Design review of a nanobody against a Treponema DUF2442 domain-containing protein

The target was a DUF2442 domain-containing protein from Treponema, represented by this sequence: MIYPTEVQYLHDYELLITFSNGEKRVYDGQDDITQGIFTQLKNKAFFARARIERGTVVWNDELDIAPEALYAESVLCTE

The starting nanobody, numbered sequentially along its chain, was: QVKLEESGGGLVQAGGSLRLSCAASERTDNIKAMAWFRQAPGAEREFVAVIKWKRDITYYADSVKGRFTISRDNAKVTVYLQMNNLKREDTAVYFCAVMVLRPSGGPLRRRAYWGQGTQVTVSS

Modelled complex:
């Protein structure tokens, strides 16, 4: 199973994620911040605190994104 | 608790077409995205295509770009994969996945649910 191993905040609501297969991908979380419990991430300072925990991208004990969604919804970084 | 019902697989000659369908038993306002993955014998499961539910944004693996089209029917909570110009390397079990928005405060962190898969076999 492919899963994230590193995450770096870029700008706005974008994350650069390194996956277990060596790929680096950009995840755009802009749609997430308008939905449900993810509206808490509208604060960019809080969004930027994304980290790898429990094998995925996490902001706190209640806010994370499934590894499969991170991979499927991200775009391969060409540079 | 999310159930996925896949259909549309089968045997087809190279150059042919198939259309896969997958219906989800989830409320549309809880769906983040639906996707197709595939697994050939002896290989790991690989990404094929995804559609974001809110804004119909789609992404494809390079190996299928231009040949496969993902689409959805929001009223039926159903995603489709139209596969054209099929090649032998497309032979695999195709899995539908639904990625859901996580409800607040759950100890189980699975936010993706998988169908049982449907076999697609491309013959020469």

All structures and binding outcomes described here were computed, and none was measured.

The first step changed valine 50 to aspartate in the binder's CDR2, where the valine had rested against target Ala72. As far as predicted binding went, the substitution was highly detrimental. The variant could not be placed reliably on the target, plausibly because a negative charge had replaced a nonpolar contact close to target Glu73. The starting design remained the parent.

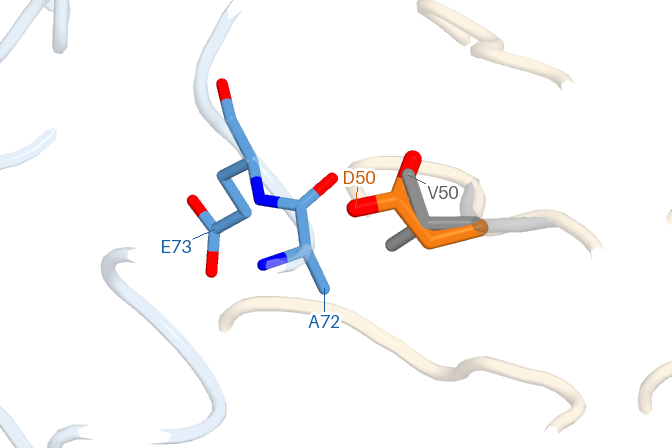
Valine 50 to aspartate, overlaid on the parent's pose, with the old side chain gray, the new one orange, and target Ala72 and Glu73 blue. Each close-up shows one of several predicted models, with close polar atoms joined by dashes; the text follows the consensus of the predictions, so the two can differ.

Step 2 combined valine 50 to glutamine with leucine 101 to glutamine in CDR3. The old residues had touched target Ala72 and Gln35, respectively. With these substitutions, the modelled interaction was undermined, and no dependable pose emerged. Both traded a hydrophobic side chain for a polar amide, so either could have been responsible.

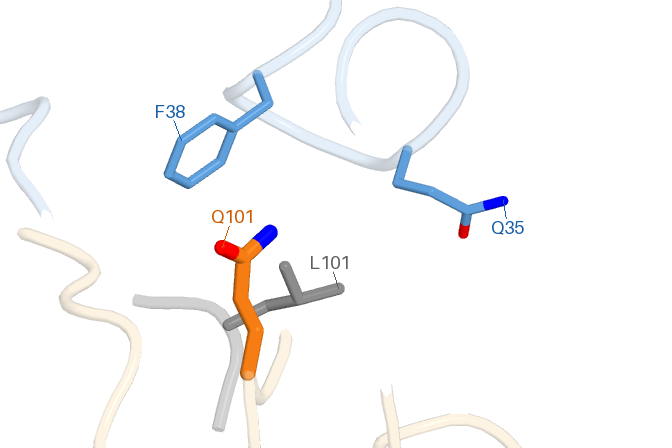
Leucine 101 to glutamine, with target Gln35 and Phe38.

Step 3 changed lysine 52 to asparagine in CDR2 and leucine 101 to threonine. The lysine had lain against target Glu73 and the leucine against target Gln35. Set against the parent, the variant was a weaker predicted binder, and its position on the target was uncertain. Losing a positive charge beside a glutamate or losing hydrophobic bulk could each have explained this.

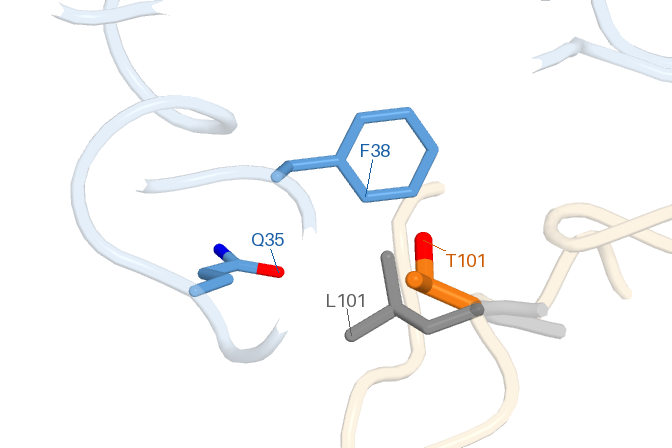
Leucine 101 to threonine, with target Gln35 and Phe38.

Step 4 changed arginine 109 to phenylalanine in CDR3. The arginine had formed a salt bridge with target Asp64 and a hydrogen bond to the backbone of target Asp61, while sitting near the like charge of target Arg54. The computed effect on binding was negative. No clear binding mode was found, perhaps because an aromatic ring was poorly suited to such a charged patch.

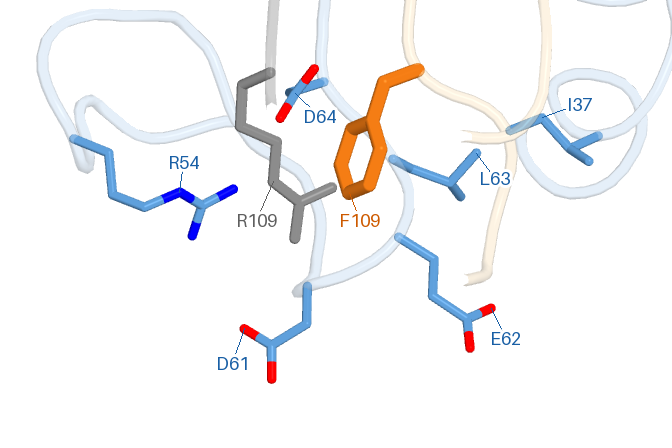
Arginine 109 to phenylalanine, overlaid on the parent's pose, with target Ile37, Arg54 and Asp61 through Asp64.

Step 5 changed alanine 33 to arginine in CDR1, where the alanine had touched target Glu73. The model suggested that this greatly hindered recognition of the target, and it gave no trustworthy pose. Although arginine can pair with glutamate, a site that had held only a methyl group probably lacked room for it.

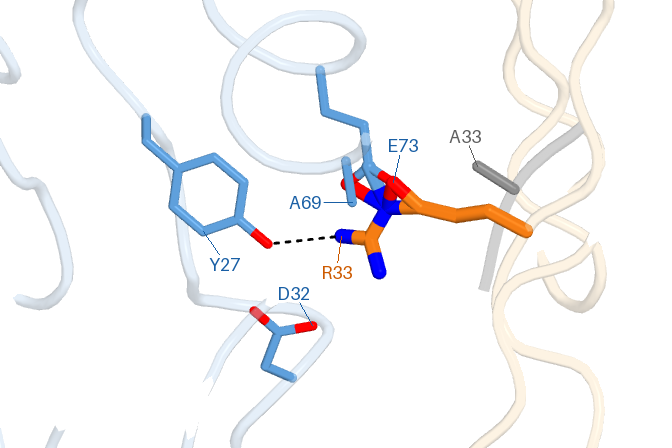
Alanine 33 to arginine, with target Tyr27, Asp32, Ala69 and Glu73.

Step 6 changed proline 103 to arginine in CDR3, where the proline had only grazed target Ile37. The substitution was predicted to weaken binding. The variant had no well-defined placement, and the loss of so slight a contact did not explain the result.

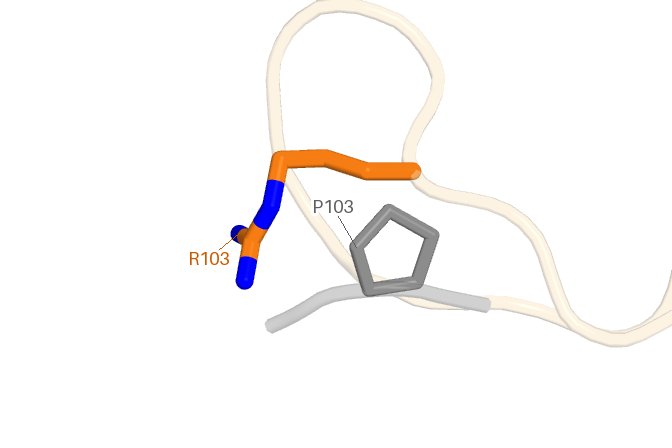
Proline 103 to arginine, with no target residue near enough to be drawn.

Step 7 changed serine 104 to proline, at a CDR3 position in marginal contact with target Glu62. For modelled binding, this was severely detrimental, and the pose was left unresolved. Proline restricts the backbone and removes its amide hydrogen, so it may have prevented the loop from taking a suitable shape.

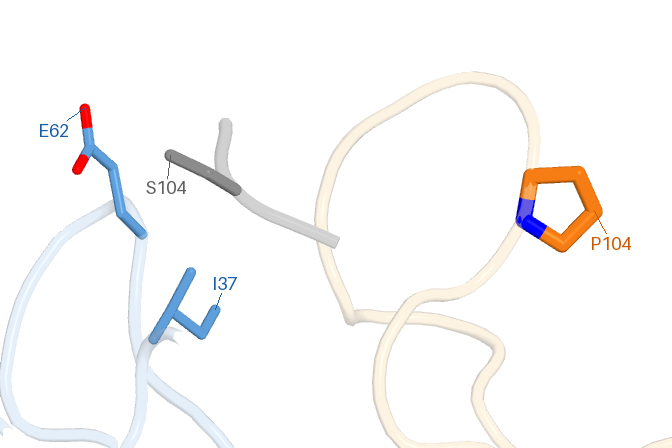
Serine 104 to proline, overlaid on the parent's pose, with target Ile37 and Glu62.

Step 8 changed arginine 111 to glycine in CDR3, where the arginine had brushed target Ala66. Owing to this substitution, the predicted interaction was reinforced, and the variant became the parent. Gly111 also scarcely met Ala66, but binder Arg55 gained a contact with target Gln30. Binder Arg109 lost its salt bridge to target Asp64 and its hydrogen bond to target Asp61, along with its unfavorable closeness to target Arg54. Removing a bulky side chain may have let the loop settle more comfortably.

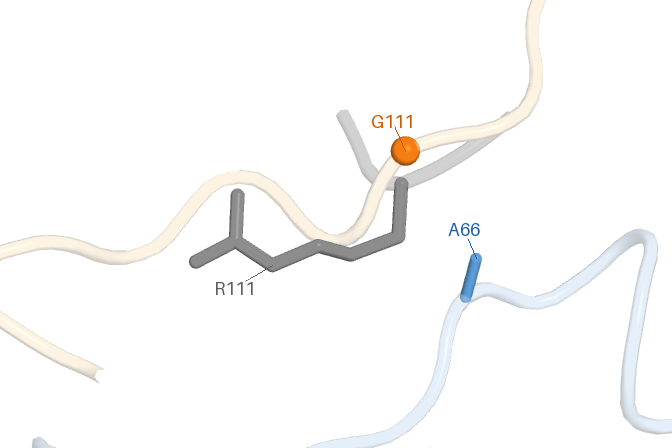
Arginine 111 to glycine, with target Ala66.

Step 9 changed alanine 33 to serine, again at the CDR1 contact with target Glu73. Compared with the parent, the variant was a stronger binder in the model, and it was carried forward. Ser33 kept the contact and added a hydrogen bond to Glu73, while binder Lys32 came to rest on target Ala69. A hydroxyl was probably small enough to serve the carboxylate without crowding it.

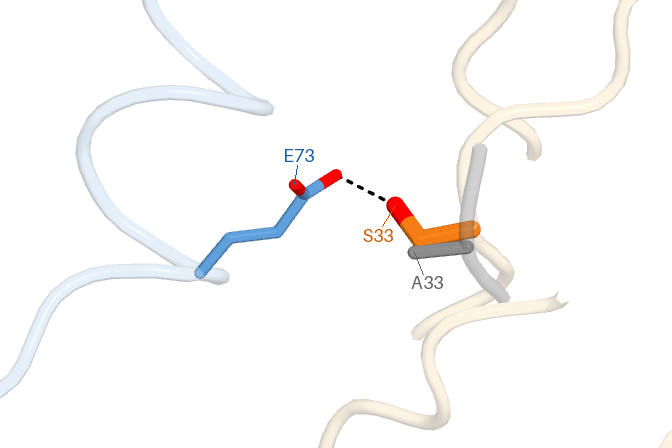
Alanine 33 to serine, with target Glu73.

Step 10 paired serine 33 to tyrosine with glycine 111 to valine. The serine had been hydrogen-bonded to target Glu73, and the glycine had just reached target Ala66. The effect on predicted binding was strongly negative, with no reliable pose. Both substitutions added bulk where small residues had been favored, so crowding was a likely cause, though their shares could not be separated.

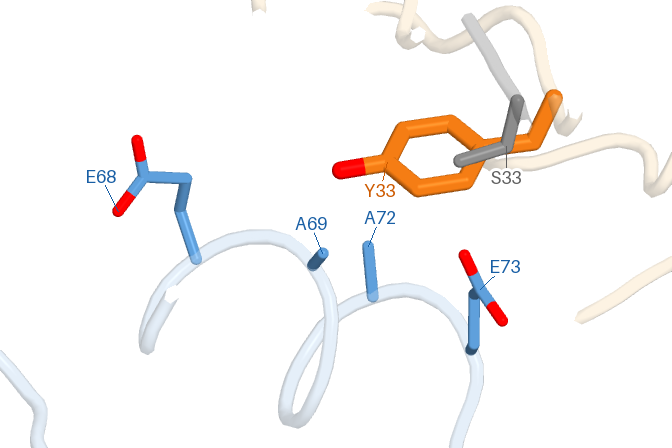
Serine 33 to tyrosine, with target Glu68, Ala69, Ala72 and Glu73.

Step 11 changed proline 103 to glutamate. In this parent, the proline had lightly touched target Ile37 and Glu62. The model suggested that recognition of the target was essentially unaffected, and the parent was kept. Glu103 made only a glancing contact with Ile37, which implied that the proline ring was dispensable and that glutamate alone added little.

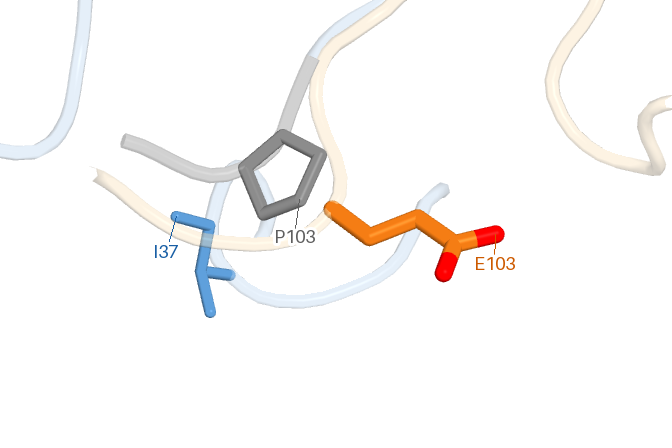
Proline 103 to glutamate, with target Ile37.

Step 12 changed leucine 101 to isoleucine. The leucine had been nestled among target Asp32, Gln35 and Phe38. The substitution sharply weakened computed binding. Ile101 retained only the Gln35 contact, and binder Lys32 and Lys54 lost their packing against target Ala69 and Asp31, respectively. Since the two isomers are similarly hydrophobic, shape was the likely cause: isoleucine branches nearer the backbone and apparently could not fill the same space.

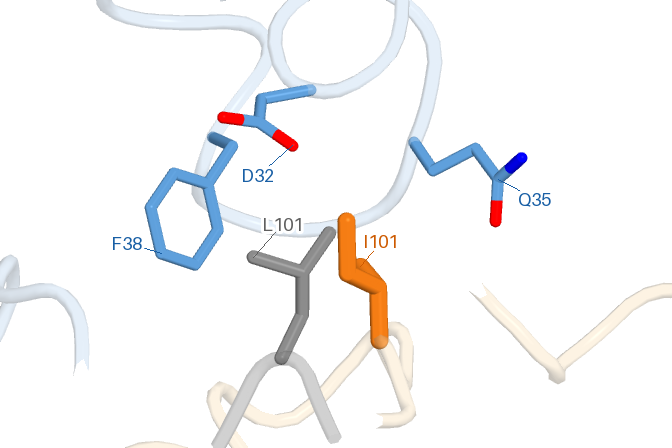
Leucine 101 to isoleucine, with target Asp32, Gln35 and Phe38.

Step 13 changed glycine 111 to serine, where the glycine had hardly touched target Ala66. In terms of expected binding, the substitution was detrimental. Ser111 actually made fuller contact with Ala66, so closer packing did not amount to a better fit. The loop may have needed the clearance or backbone freedom that glycine provides.

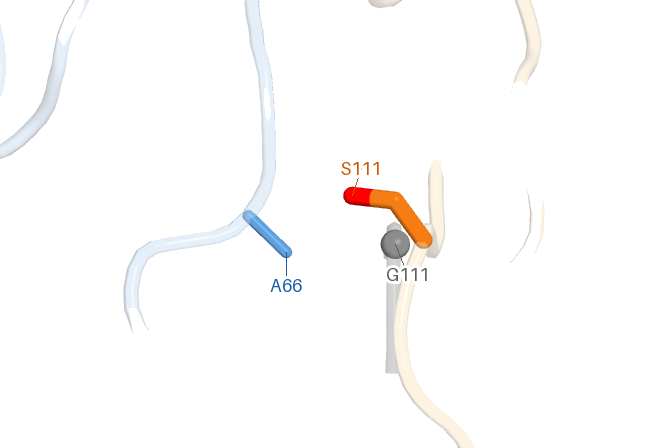
Glycine 111 to serine, with target Ala66.

Step 14 combined proline 103 to glutamate with serine 104 to tyrosine. The proline had skimmed target Ile37 and Glu62, while the serine had hydrogen-bonded to the backbone of target Asp61 and shared a backbone-to-backbone hydrogen bond with Glu62. Due to these substitutions, the modelled interaction was strengthened, and both entered the parent. Glu103 packed against Ile37, Tyr104 lay against Glu62 in place of the hydrogen bonds, and binder Lys32 lost its packing on target Glu73. Because the glutamate alone had been neutral, the tyrosine's broad ring probably made the difference, though it may have depended on having Glu103 beside it.

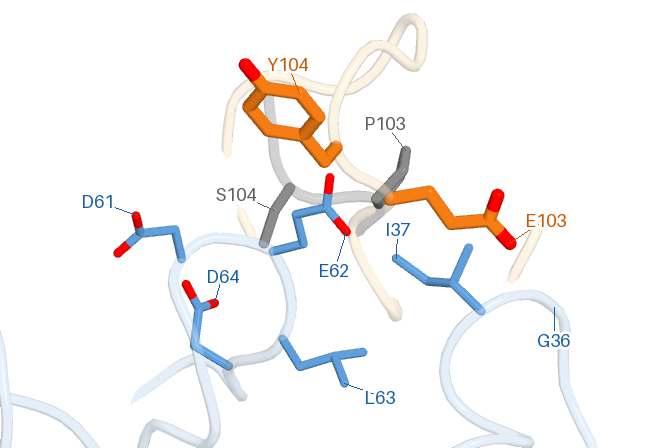
Serine 104 to tyrosine and proline 103 to glutamate, with target Gly36, Ile37 and Asp61 through Asp64.

Step 15 changed arginine 110 to leucine, at a CDR3 position with no consistent target contact. Set against the parent, the variant was predicted to be a much weaker binder. Leu110 reached target Ile65, and contacts shifted elsewhere. Binder Lys32 and Val50 gained packing on target Glu73, while binder Lys52 left it for a hydrogen bond to the backbone of target Asp28. Lys32 also lost target Ala69, and binder Arg55 lost target Gln30. The new hydrophobic contact may have pulled the nanobody into a poorer overall fit.

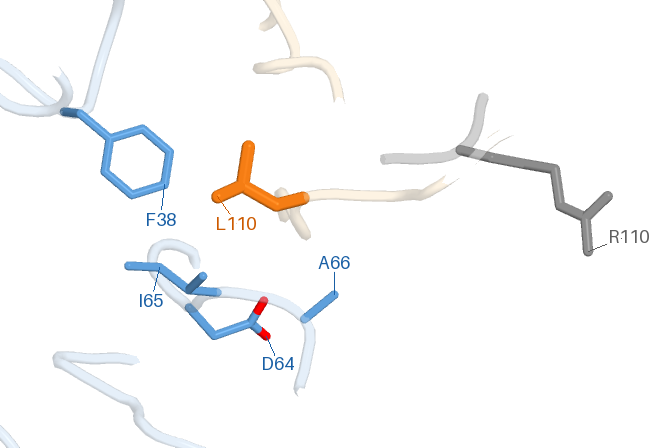
Arginine 110 to leucine, with the parent overlaid on the variant's pose, beside target Phe38, Asp64, Ile65 and Ala66.

Step 16 joined arginine 110 to leucine with glycine 111 to arginine. Of the old residues, only the glycine had made even a faint steady contact, with target Ala66. The computed effect on binding was heavily negative, and the variant could not be positioned with confidence. Placing an arginine next door thus failed to compensate for the leucine, which had been damaging by itself.

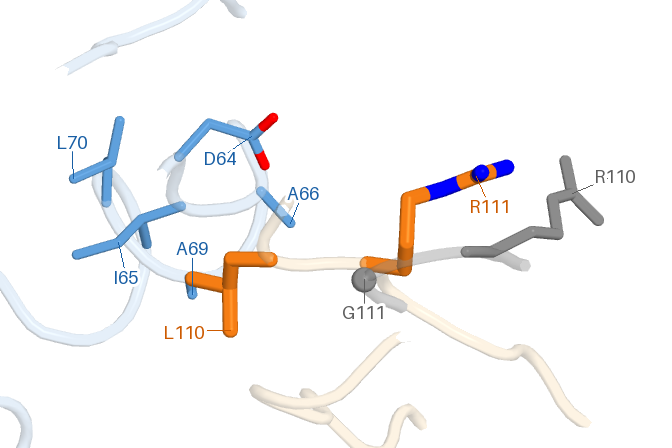
Arginine 110 to leucine and glycine 111 to arginine, overlaid on the parent's pose, with target Asp64, Ile65, Ala66, Ala69 and Leu70.

Step 17 changed leucine 108 to glycine together with arginine 110 to leucine. Neither CDR3 residue had held a lasting contact with the target. The model suggested that the pair severely hindered recognition, and it offered no settled pose. The substitution at 110 could have accounted for this alone, leaving the role of Leu108 unknown.

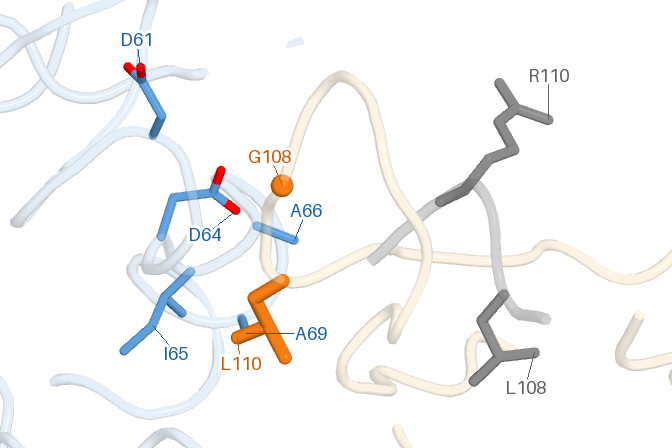
Arginine 110 to leucine and leucine 108 to glycine, overlaid on the parent's pose, with target Asp61, Asp64, Ile65, Ala66 and Ala69.

The best design overall came from step 14 and was predicted to bind far better than the start. It carried alanine 33 to serine, proline 103 to glutamate, serine 104 to tyrosine and arginine 111 to glycine, and its interface was modelled with confidence.

Its sequence was: QVKLEESGGGLVQAGGSLRLSCAASERTDNIKSMAWFRQAPGAEREFVAVIKWKRDITYYADSVKGRFTISRDNAKVTVYLQMNNLKREDTAVYFCAVMVLREYGGPLRRGAYWGQGTQVTVSS

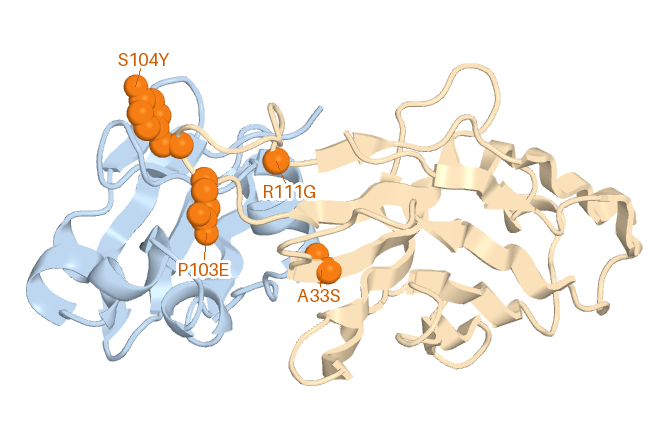
The whole final complex, with the target pale blue, the binder pale orange and the side chains that differ from the start as orange spheres.

The predictions favored a binder that met this acidic surface with well-placed positive charges. In the best design, binder Lys32 formed salt bridges with target Asp32 and Glu73 and a hydrogen bond to target Tyr27. Binder Arg55 paired with target Asp31, and binder Arg102 with target Asp64. Larger nonpolar side chains supplied packing, with binder Phe47 on target Tyr71 and Ala72, binder Tyr59 on target Glu73 and Val75, and binder Met99 and Trp114 on target Glu68. None of these binder positions was varied, so their importance rested on modelled contacts alone.

Among the binder positions that were varied, the predictions favored a compact hydrophobic residue at 50, a small hydrogen-bond donor at 33, leucine's particular shape at 101, tyrosine at 104 alongside glutamate at 103, and glycine at 111. They also favored keeping the arginines at 109 and 110 over the hydrophobic replacements tried. They argued against a negative charge at 50, bulk at 33, branching near the backbone at 101, arginine at 103, proline at 104, and even a small side chain at 111.